# Substitutions in an antibody Fv against a Bacteroidota carrier domain

The target was a carrier domain-containing protein from Bacteroidota, possibly represented here by only one of its domains. The site was a largely helical surface with adjoining loops, mixing hydrophobic, polar and acidic side chains. Nothing was tested experimentally: all structures and effects on binding were computed.

Target sequence: MEEQKVIELIAEALEVGIETIASETLLDDLEEYDSMGKLSIIVILDEEYDKSLSGEEMASFKTVSDIISFALK

Starting Fv: VH: QVQLVQSGAEMKKPGSSVKVSCKASGGKLDLYIIDWVRQAPGQGLEWMGGILVFFDEAKYAEKFQGRLTITADRATNTAYMELSSLRFEDTAIYYCARYYMVTISSSFYAYWGQGTLVTVSS VL: DIVMTQSPLSLPVTPGEPASISCRSNQSVLNKMRITLLNWYLQRPGQSPQVLIYFVSNRYPGVPDRFSGSGSGTDFTLKISRVEAEDVGVYYCMQNLQGTATFGPGTKVDIK

The predicted pose of the binder on its target:
């Protein structure tokens, strides 16, 4: 339930259909996961989940579930 | 309130360079996309380029490629533009502007700096 | 590249009367999320531009309801239902599809 909400926000931030994203999805497989898409996710994590993301943390994310885990910590 | 405060007016000679600052107050520059837009006397608005501050990634309009450098200093919450090889037609007011960006992809210039007049003359 | 045009370029108005400004793009400014990235800015004399309308028809907070935006496809309109003295200035339409901003040439609104 909480995970699904994060997935929905990620899909909105990246401007992709919700059906193209699951927790196991590799971020590198998403064309939309470029600097603009990453910035949208950074803003969501800061504003919706009160999580401030460092450059090192952002670089460590490999899958959508990595973003979910960071958001829900 | 978020505000963008720019450095003061500049008088420059042809062939020189100018560096204009844009300091953000009331917010985190890291979350911003800062664009630079200029307006020559009696003319409209012209986009020059911008920077994704978090990633230190700048993008430039083709017209300015090679002469324009956009940077940011996160420690001082300040963005900069530097335009080199100045010509008479570079006389303009230079504005910094911030995109408003929410969780849904929506962007427009919500905040503008007060503008910096750069005059290029002999 | 996307080219924005506006008409008229100069619009003398009488206070209390309506005004209408047209904007056209040479191609669609609709993004993948079906949001039309067409915005309106006002630059009052001696001031920086300020946003009036974003995404065709949404008034930015604090903008009076006498301002309205409409349009679809490549044709857009800004309307002022009853012009006030403080509405004098230059109105620009702007698109930023794919993060590359393009402004129309501007419409100068003056009181007769």
């Amino acid at each position: 339930m909480e995970e699904q909400k994060v997935i929905e926000l990620i899909a909105e931030a990246l401007e992709v259909g919700i059906e193209t994203i699951a927790s196991e999805t590799l971020l590198d497989d998403l064309e939309e996961y470029d600097s603009m898409g990453k910035l949208s996710i950074i803003v969501i994590l800061d504003e919706e989940y009160d999580k401030s993301l460092s450059g090192e943390e952002m670089a460590s994310f490999k899958t959508v579930s990595d973003i979910i885990s960071f958001a829900l910590k | 309130q978020v505000q963008l405060v720019q450095s003061g007016a500049e008088m420059k000679k042809p062939g020189s360079s100018v560096k204009v600052s844009c300091k953000a107050s009331g917010g985190k520059l890291d979350l911003y996309i800062i664009d630079w837009v200029r307006q020559a006397p009696g003319q409209g608005l012209e986009w020059m380029g911008g920077i994704l501050v978090f990633f230190d990634e700048a993008k430039y309009a083709e017209k300015f490629q090679g002469r324009l450098t956009i940077t940011a200093d996160r420690a001082t919450n300040t963005a900069y533009m530097e335009l080199s090889s100045l010509r008479f037609e570079d006389t303009a007011i230079y504005y910094c502007a911030r995109y408003y960006m929410v969780t849904i992809s929506s962007s427009f210039y919500a905040y503008w700096g007060q503008g910096t007049l750069v005059t290029v003359s002999s | 590249d996307i080219v924005m045009t506006q008409s008229p370029l100069s619009l003398p108005v009488t206070p209390g009367e309506p005004a209408s400004i047209s904007c056209r793009s040479n191609q669609s400014v609709l993004n993948k999320m079906r949001i039309t990235l067409l915005n309106w800015y006002l630059q009052r004399p001696g001031q920086s531009p300020q946003v009036l309308i974003y995404f065709v028809s949404n008034r930015y907070p604090g903008v009076p309801d006498r301002f309205s935006g409409s349009g679809s496809g490549t044709d857009f309109t800004l309307k002022i239902s009853r012009v006030e003295a403080e509405d004098v200035g230059v109105y620009y339409c702007m698109q930023n599809l794919q993060g590359t901003a393009t402004f129309g040439p501007g419409t100068k609104v003056d009181i007769k």

Numbering runs sequentially along each chain. H: and L: mark the antibody's heavy and light chains, and unprefixed residues belong to the target. Each round modified the reference, meaning the best design so far, and was compared with it.

## Round 1: H:L52→Y and H:M101→R

H:L52 in CDR-H2 lay against S35 and M36, and H:M101 in CDR-H3 against L39 and S40. Predicted affinity fell, and the starting design remained the reference. Tyrosine kept the leucine's partners, but arginine left L39 and S40 for a salt bridge with E47, perhaps a poor exchange for hydrophobic contact.

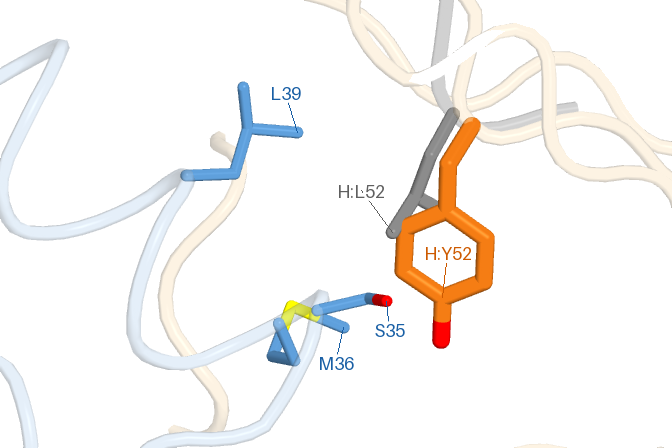
H:L52→Y near S35, M36 and L39, with the old side chain gray, the new one orange and target residues blue. In every panel, a dashed line is a polar contact in that particular model; the description keeps to bonds found in a majority of the models.

## Round 2: H:L31→G, H:F54→L and H:E57→R

H:L31 in CDR-H1 touched D46. In CDR-H2, H:F54 covered I42 and L53 through G55, while H:E57 hydrogen-bonded to S35. The set was predicted to diminish binding greatly and was discarded. The variant could not be placed reliably, so its contacts were unknown; shrinking two hydrophobic side chains and reversing a charge may have removed too much support.

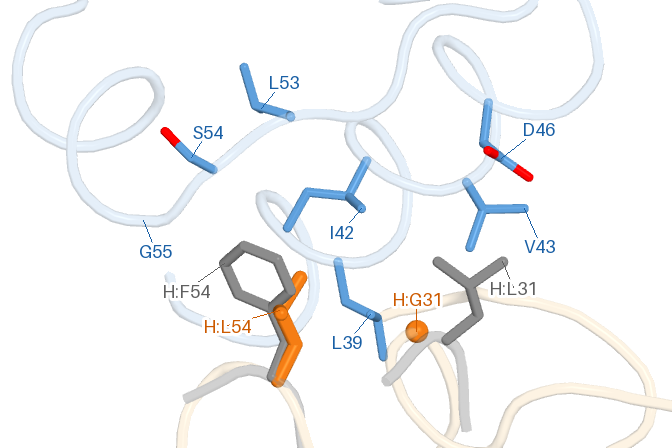
H:F54→L and H:L31→G near I42, D46 and L53 through G55, with the variant overlaid on the earlier pose.

## Round 3: H:M101→L, H:I104→R and L:I35→T

H:M101 contacted L39 and S40, whereas H:I104 in CDR-H3 and L:I35 in CDR-L1 had no lasting partners. Predicted affinity rose, and this variant became the reference. Leucine added contact with M36. Arginine lay along L14, E15, E32, M36 and G37, formed a salt bridge with D34, and made backbone-mediated hydrogen bonds with A13, E32 and S40. L:T35 stayed unengaged. Filling this partly acidic patch plausibly helped, although no substitution was tested alone.

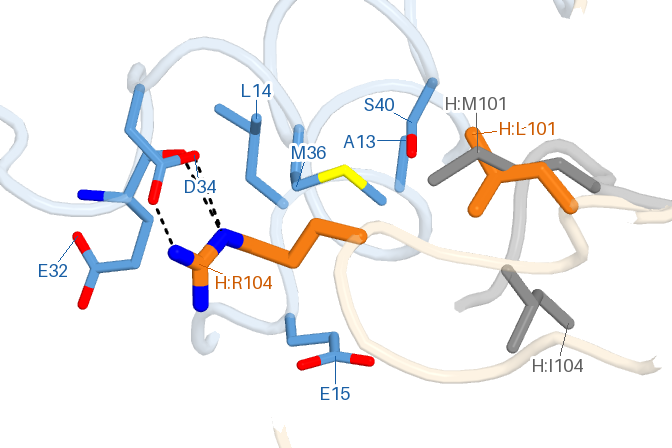
H:I104→R and H:M101→L near A13, E15, D34, M36 and S40, with the old binder overlaid on the new pose.

## Round 4: H:S105→T and L:M33→L

H:S105 in CDR-H3 hydrogen-bonded to E15 through both backbone and side chain, and L:M33 in CDR-L1 rested against the same glutamate. The modelled interaction got weaker, so neither substitution was kept. Leucine preserved its contact, but threonine only grazed E15, suggesting that its extra methyl disturbed the hydrogen bonding. The salt bridge between H:K28 and D46 also disappeared.

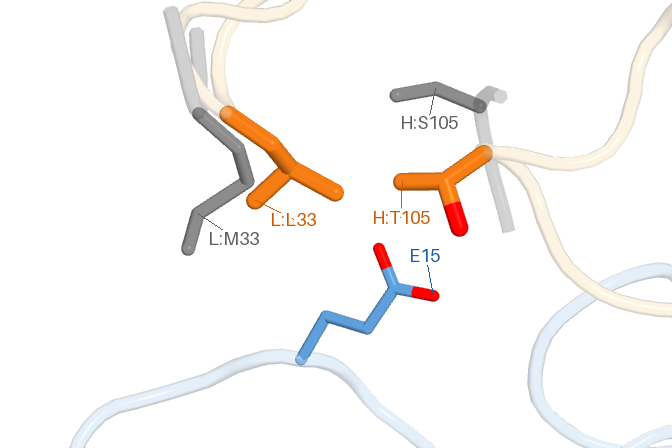
L:M33→L and H:S105→T beside E15, with the old binder overlaid on the new pose.

## Round 5: H:L52→Q, H:F54→M and H:L101→M

H:L52 touched S35 and M36; H:F54 touched I42, S54, G55 and M58; and H:L101 touched M36, L39 and S40. The combination was predicted to be strongly deleterious and was dropped. Glutamine shifted to L39, H:M54 retained only I42 and G55, and H:M101 kept the leucine's partners. Losing the broad aromatic ring and placing an amide on a hydrophobic surface were both plausible costs.

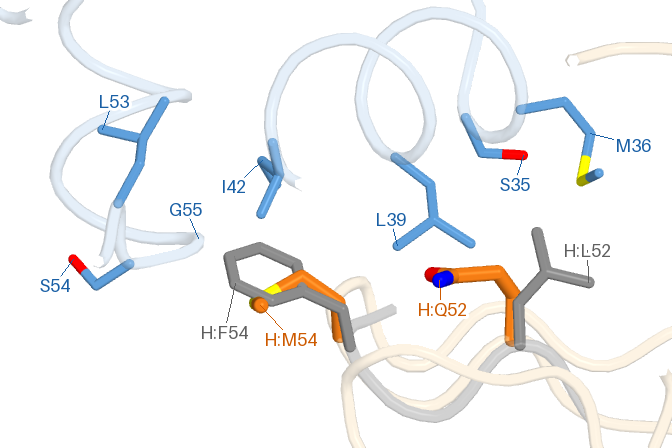
H:F54→M and H:L52→Q near S35, M36, L39, I42 and G55.

## Round 6: H:R104→I and H:S105→G

H:R104 held its polar network with A13, E32, D34 and S40, while H:S105 bonded to E15. Predicted affinity fell, leaving the reference unchanged. Isoleucine lay along E12 through E15 and S40 without hydrogen bonds, and glycine merely brushed E15 and S40. The loop probably suffered from losing polar anchors at adjacent positions.

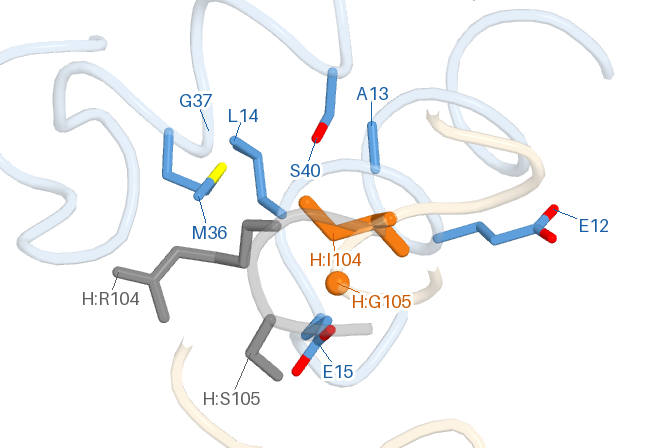
H:R104→I and H:S105→G near E12 through E15, M36 and S40.

## Round 7: H:Y100→I and H:R104→W

H:Y100 in CDR-H3 only skimmed E47, whereas H:R104 reached from A13 to D34 and S40. The pair was predicted to diminish binding and was set aside. H:I100 found no partner. Tryptophan hydrogen-bonded to the L14 backbone and kept the S40 bond, but lost A13, E32 and D34. Its bulk may also have displaced H:S105, whose backbone bond to E15 vanished.

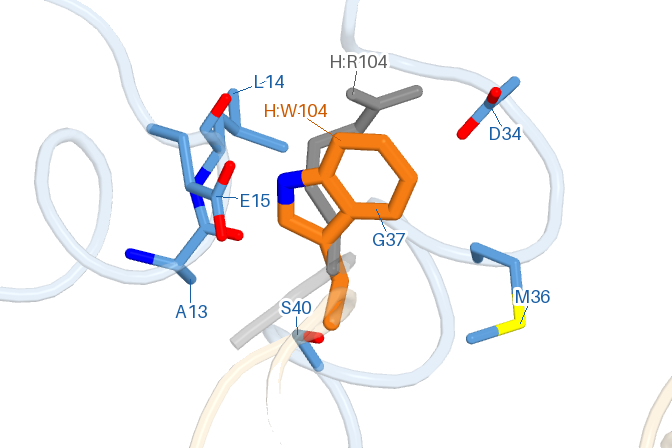
H:R104→W near A13 through E15, D34, M36 and S40.

## Round 8: H:R104→I and L:M33→N

H:R104 supplied hydrogen bonds and the D34 salt bridge, and L:M33 leaned on E15. The modelled interaction weakened, and the reference stood. Asparagine gained a hydrogen bond to E15, but isoleucine touched only E15 and M36. The new bond apparently could not offset the lost network.

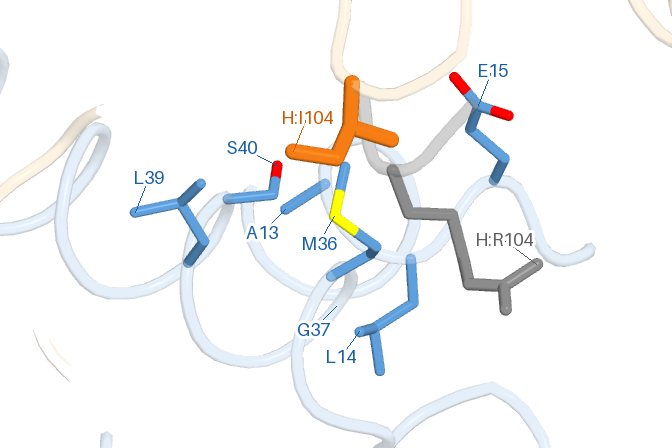
H:R104→I near A13 through E15, M36 and S40.

## Round 9: H:L52→M, H:L101→Y and H:R104→K

H:L52 met S35 and M36, H:L101 met M36, L39 and S40, and H:R104 engaged the patch around D34. These substitutions were predicted to be deleterious and were not retained. Methionine added L39. Lysine preserved the E32 and D34 interactions but lost the backbone bonds with A13 and S40. Tyrosine made no stable contact, perhaps fitting poorly where an aliphatic chain had lain.

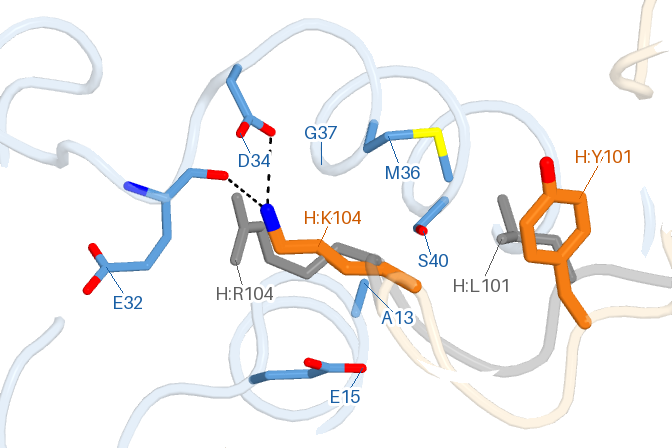
H:R104→K and H:L101→Y near A13, E32, D34, M36 and S40.

## Round 10: H:L31→F and H:S105→Q

H:L31 contacted D46, and H:S105 made its hydrogen bonds to E15. Predicted affinity dropped, so the reference was kept. Phenylalanine additionally reached I42, but nearby H:K28 lost its bonds to D46 and S52. Glutamine kept the backbone bond to E15 without the side-chain one, possibly because it was too long.

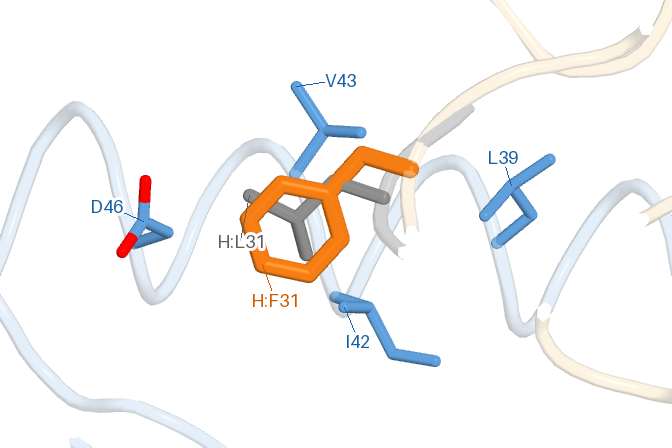
H:L31→F near L39, I42, V43 and D46.

## Round 11: H:I33→S and H:S105→I

H:I33 in CDR-H1 sat against M36 and L39, while H:S105 anchored E15. The modelled interaction got much weaker, and the variant was rejected. Serine made only glancing contact with L39, and isoleucine lost E15 altogether. Each position likely received the opposite of the chemistry it needed: polar against a hydrophobic patch, and nonpolar beside a carboxylate.

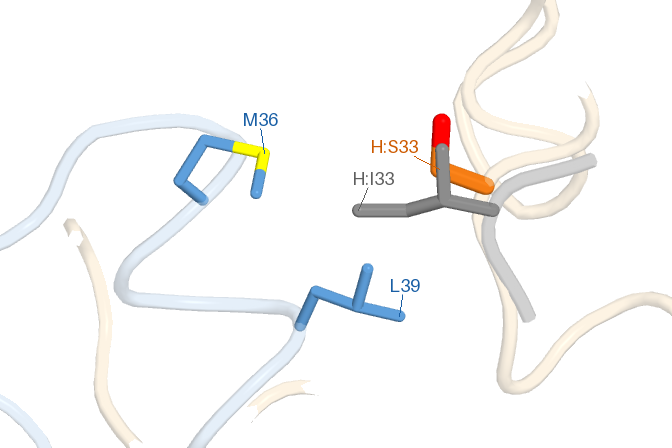
H:I33→S beside M36 and L39.

## Round 12: H:L52→I and H:Y99→E

H:L52 touched S35 and M36, and H:Y99 in CDR-H3 had no persistent partner. The pair was predicted to boost binding and was carried into the new reference. Isoleucine touched only M36, glutamate remained unengaged, and H:R104 lost its bond to S40. The contacts did not explain the gain.

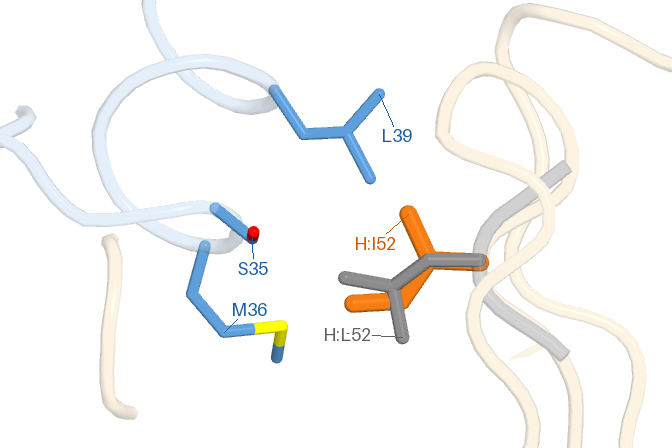
H:L52→I near S35, M36 and L39.

## Round 13: H:R104→I and L:G99→L

H:R104 bonded to A13, E32 and D34, whereas L:G99 in CDR-L3 made no regular contact. Predicted affinity fell, and both substitutions were dropped. L:L99 gained no partner. Isoleucine still lay against L14, E15, E32 and M36 but formed no polar bonds, again suggesting that packing alone was insufficient here.

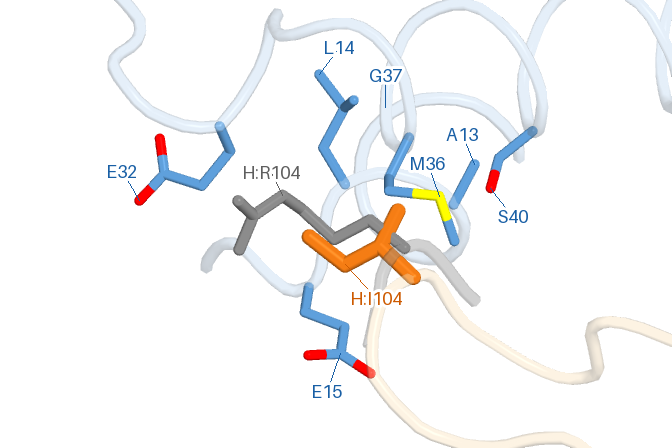
H:R104→I near A13 through E15, E32 and M36.

## Round 14: H:Y32→K and H:R104→T

H:Y32 in CDR-H1 had no consistent target contact, and H:R104 held A13, E32 and D34. The change was predicted to be beneficial, giving a new reference. Lysine stayed unengaged. Threonine hydrogen-bonded to S40 and the A13 backbone, bonded to E15 through its own backbone, and touched M36. H:L31 moved from D46 to L39 and V43, while the H:K28 salt bridge was lost. Compact hydrogen bonding may have outweighed the forfeited charge pairs, although lysine's share was unresolved.

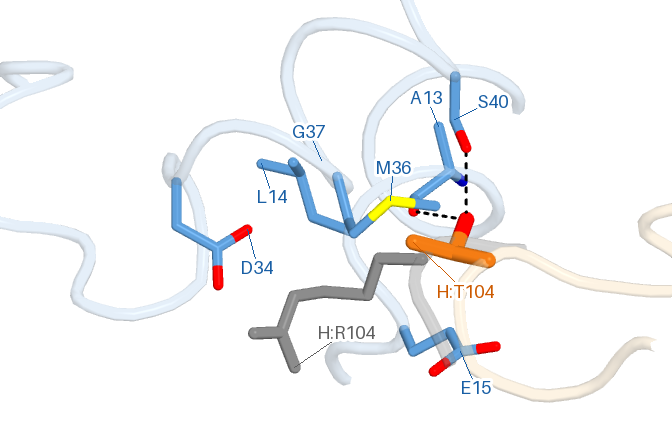
H:R104→T near A13, E15, D34, M36 and S40.

## Round 15: H:T104→R and L:M33→L

H:T104 linked A13, E15 and S40, and L:M33 flanked E15. Predicted affinity fell sharply, so the reference stayed. Leucine kept its contact. Arginine recovered E32 and D34 but lacked threonine's bonds to E15 and S40, and H:L31 lost V43. The longer side chain may have shifted the wider fit.

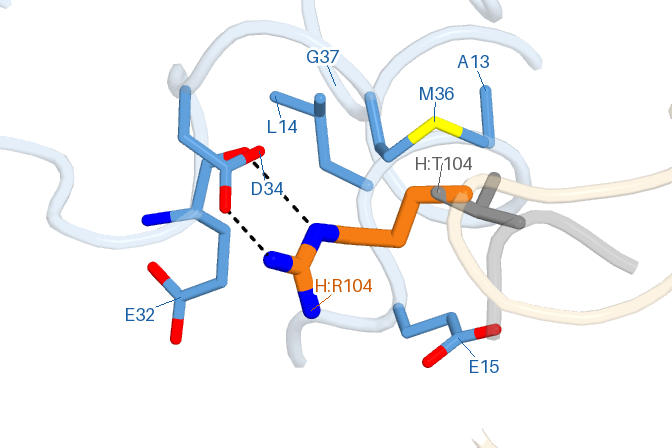
H:T104→R near A13, E15, E32, D34 and M36.

## Round 16: H:L31→I, H:T104→R and H:S105→T

H:L31 lay against L39 and V43, H:T104 bonded to A13, E15 and S40, and H:S105 bonded to E15. The trio was predicted to diminish binding substantially and was discarded. Isoleucine moved to I42 and D46, and arginine regained D34 but left E15. H:T105 kept only a side-chain bond to E15, so a looser hold on this glutamate probably contributed.

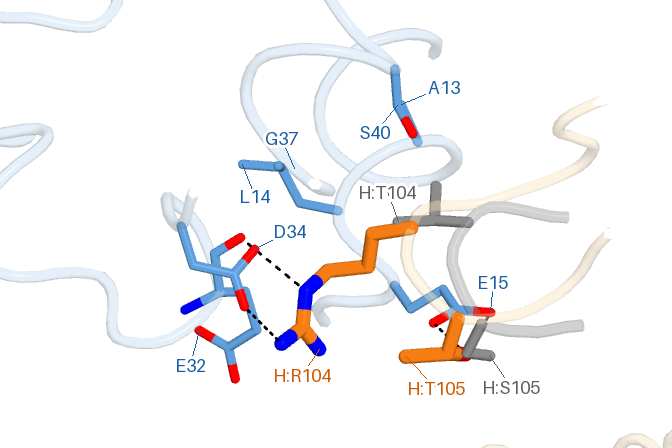
H:T104→R and H:S105→T near A13, E15, D34 and S40.

## Round 17: H:L31→I and H:T104→R

H:L31 again began against L39 and V43, and H:T104 against A13, E15, M36 and S40. The modelled interaction became far weaker, and neither substitution was adopted. Isoleucine shifted to I42 and D46, and arginine paired with D34. Even unaltered, H:S105 lost its backbone bond to E15. H:T104→R was common to rounds 15 through 17, making it the likeliest cause, though it was never isolated.

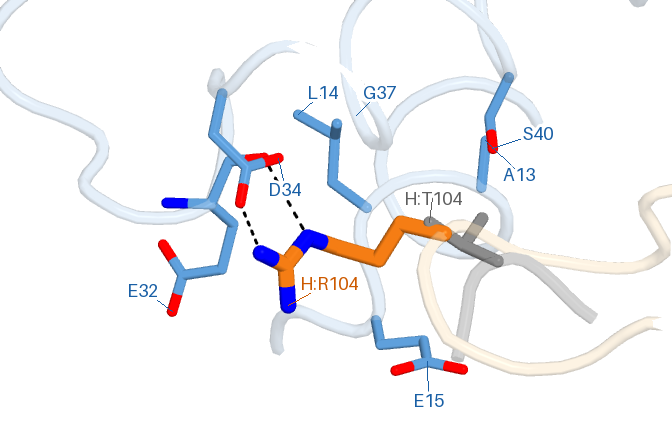
H:T104→R near A13, E15, E32, D34 and S40.

## Final design and target preferences

The round 14 design was the best overall, with a confidently modelled interface and predicted affinity far above the start. It carried H:Y32→K, H:L52→I, H:Y99→E, H:M101→L, H:I104→T and L:I35→T.

Final Fv: VH: QVQLVQSGAEMKKPGSSVKVSCKASGGKLDLKIIDWVRQAPGQGLEWMGGIIVFFDEAKYAEKFQGRLTITADRATNTAYMELSSLRFEDTAIYYCAREYLVTTSSSFYAYWGQGTLVTVSS VL: DIVMTQSPLSLPVTPGEPASISCRSNQSVLNKMRTTLLNWYLQRPGQSPQVLIYFVSNRYPGVPDRFSGSGSGTDFTLKISRVEAEDVGVYYCMQNLQGTATFGPGTKVDIK

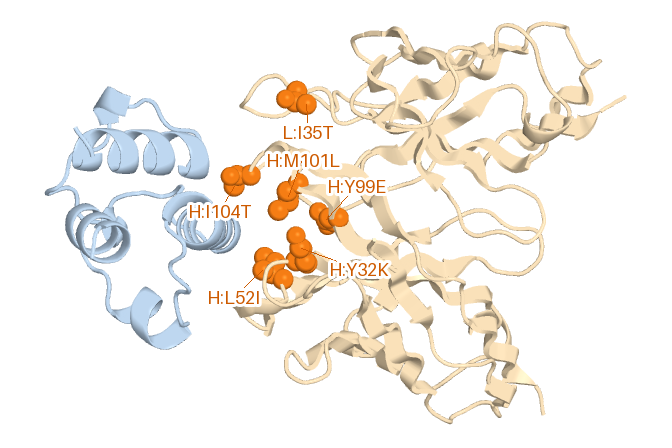
The final complex, with the target pale blue, the binder pale orange and side chains differing from the start as orange spheres.

The predictions favored hydrophobic cover for the helix bearing M36, L39, I42 and V43. Aliphatic H:L31, H:I33, H:I52 and H:L101 supplied it, with aromatic H:F54 extending to S54 and G55, and H:F55 covering S35, K38 and L39. H:E57 added a hydrogen bond to S35.

Around A13, E15 and S40, the predictions favored small hydroxyl-bearing side chains: H:T103, H:T104 and H:S105, flanked by L:M33. At H:104, designs with arginine outperformed those with isoleucine, tryptophan or lysine, but the best used threonine and needed no salt bridge.

The predictions disfavored variants that replaced H:S105, shrank H:I33, removed the H:F54 ring, or put arginine or tyrosine at H:101. Because substitutions always came in groups, these preferences remained inferences.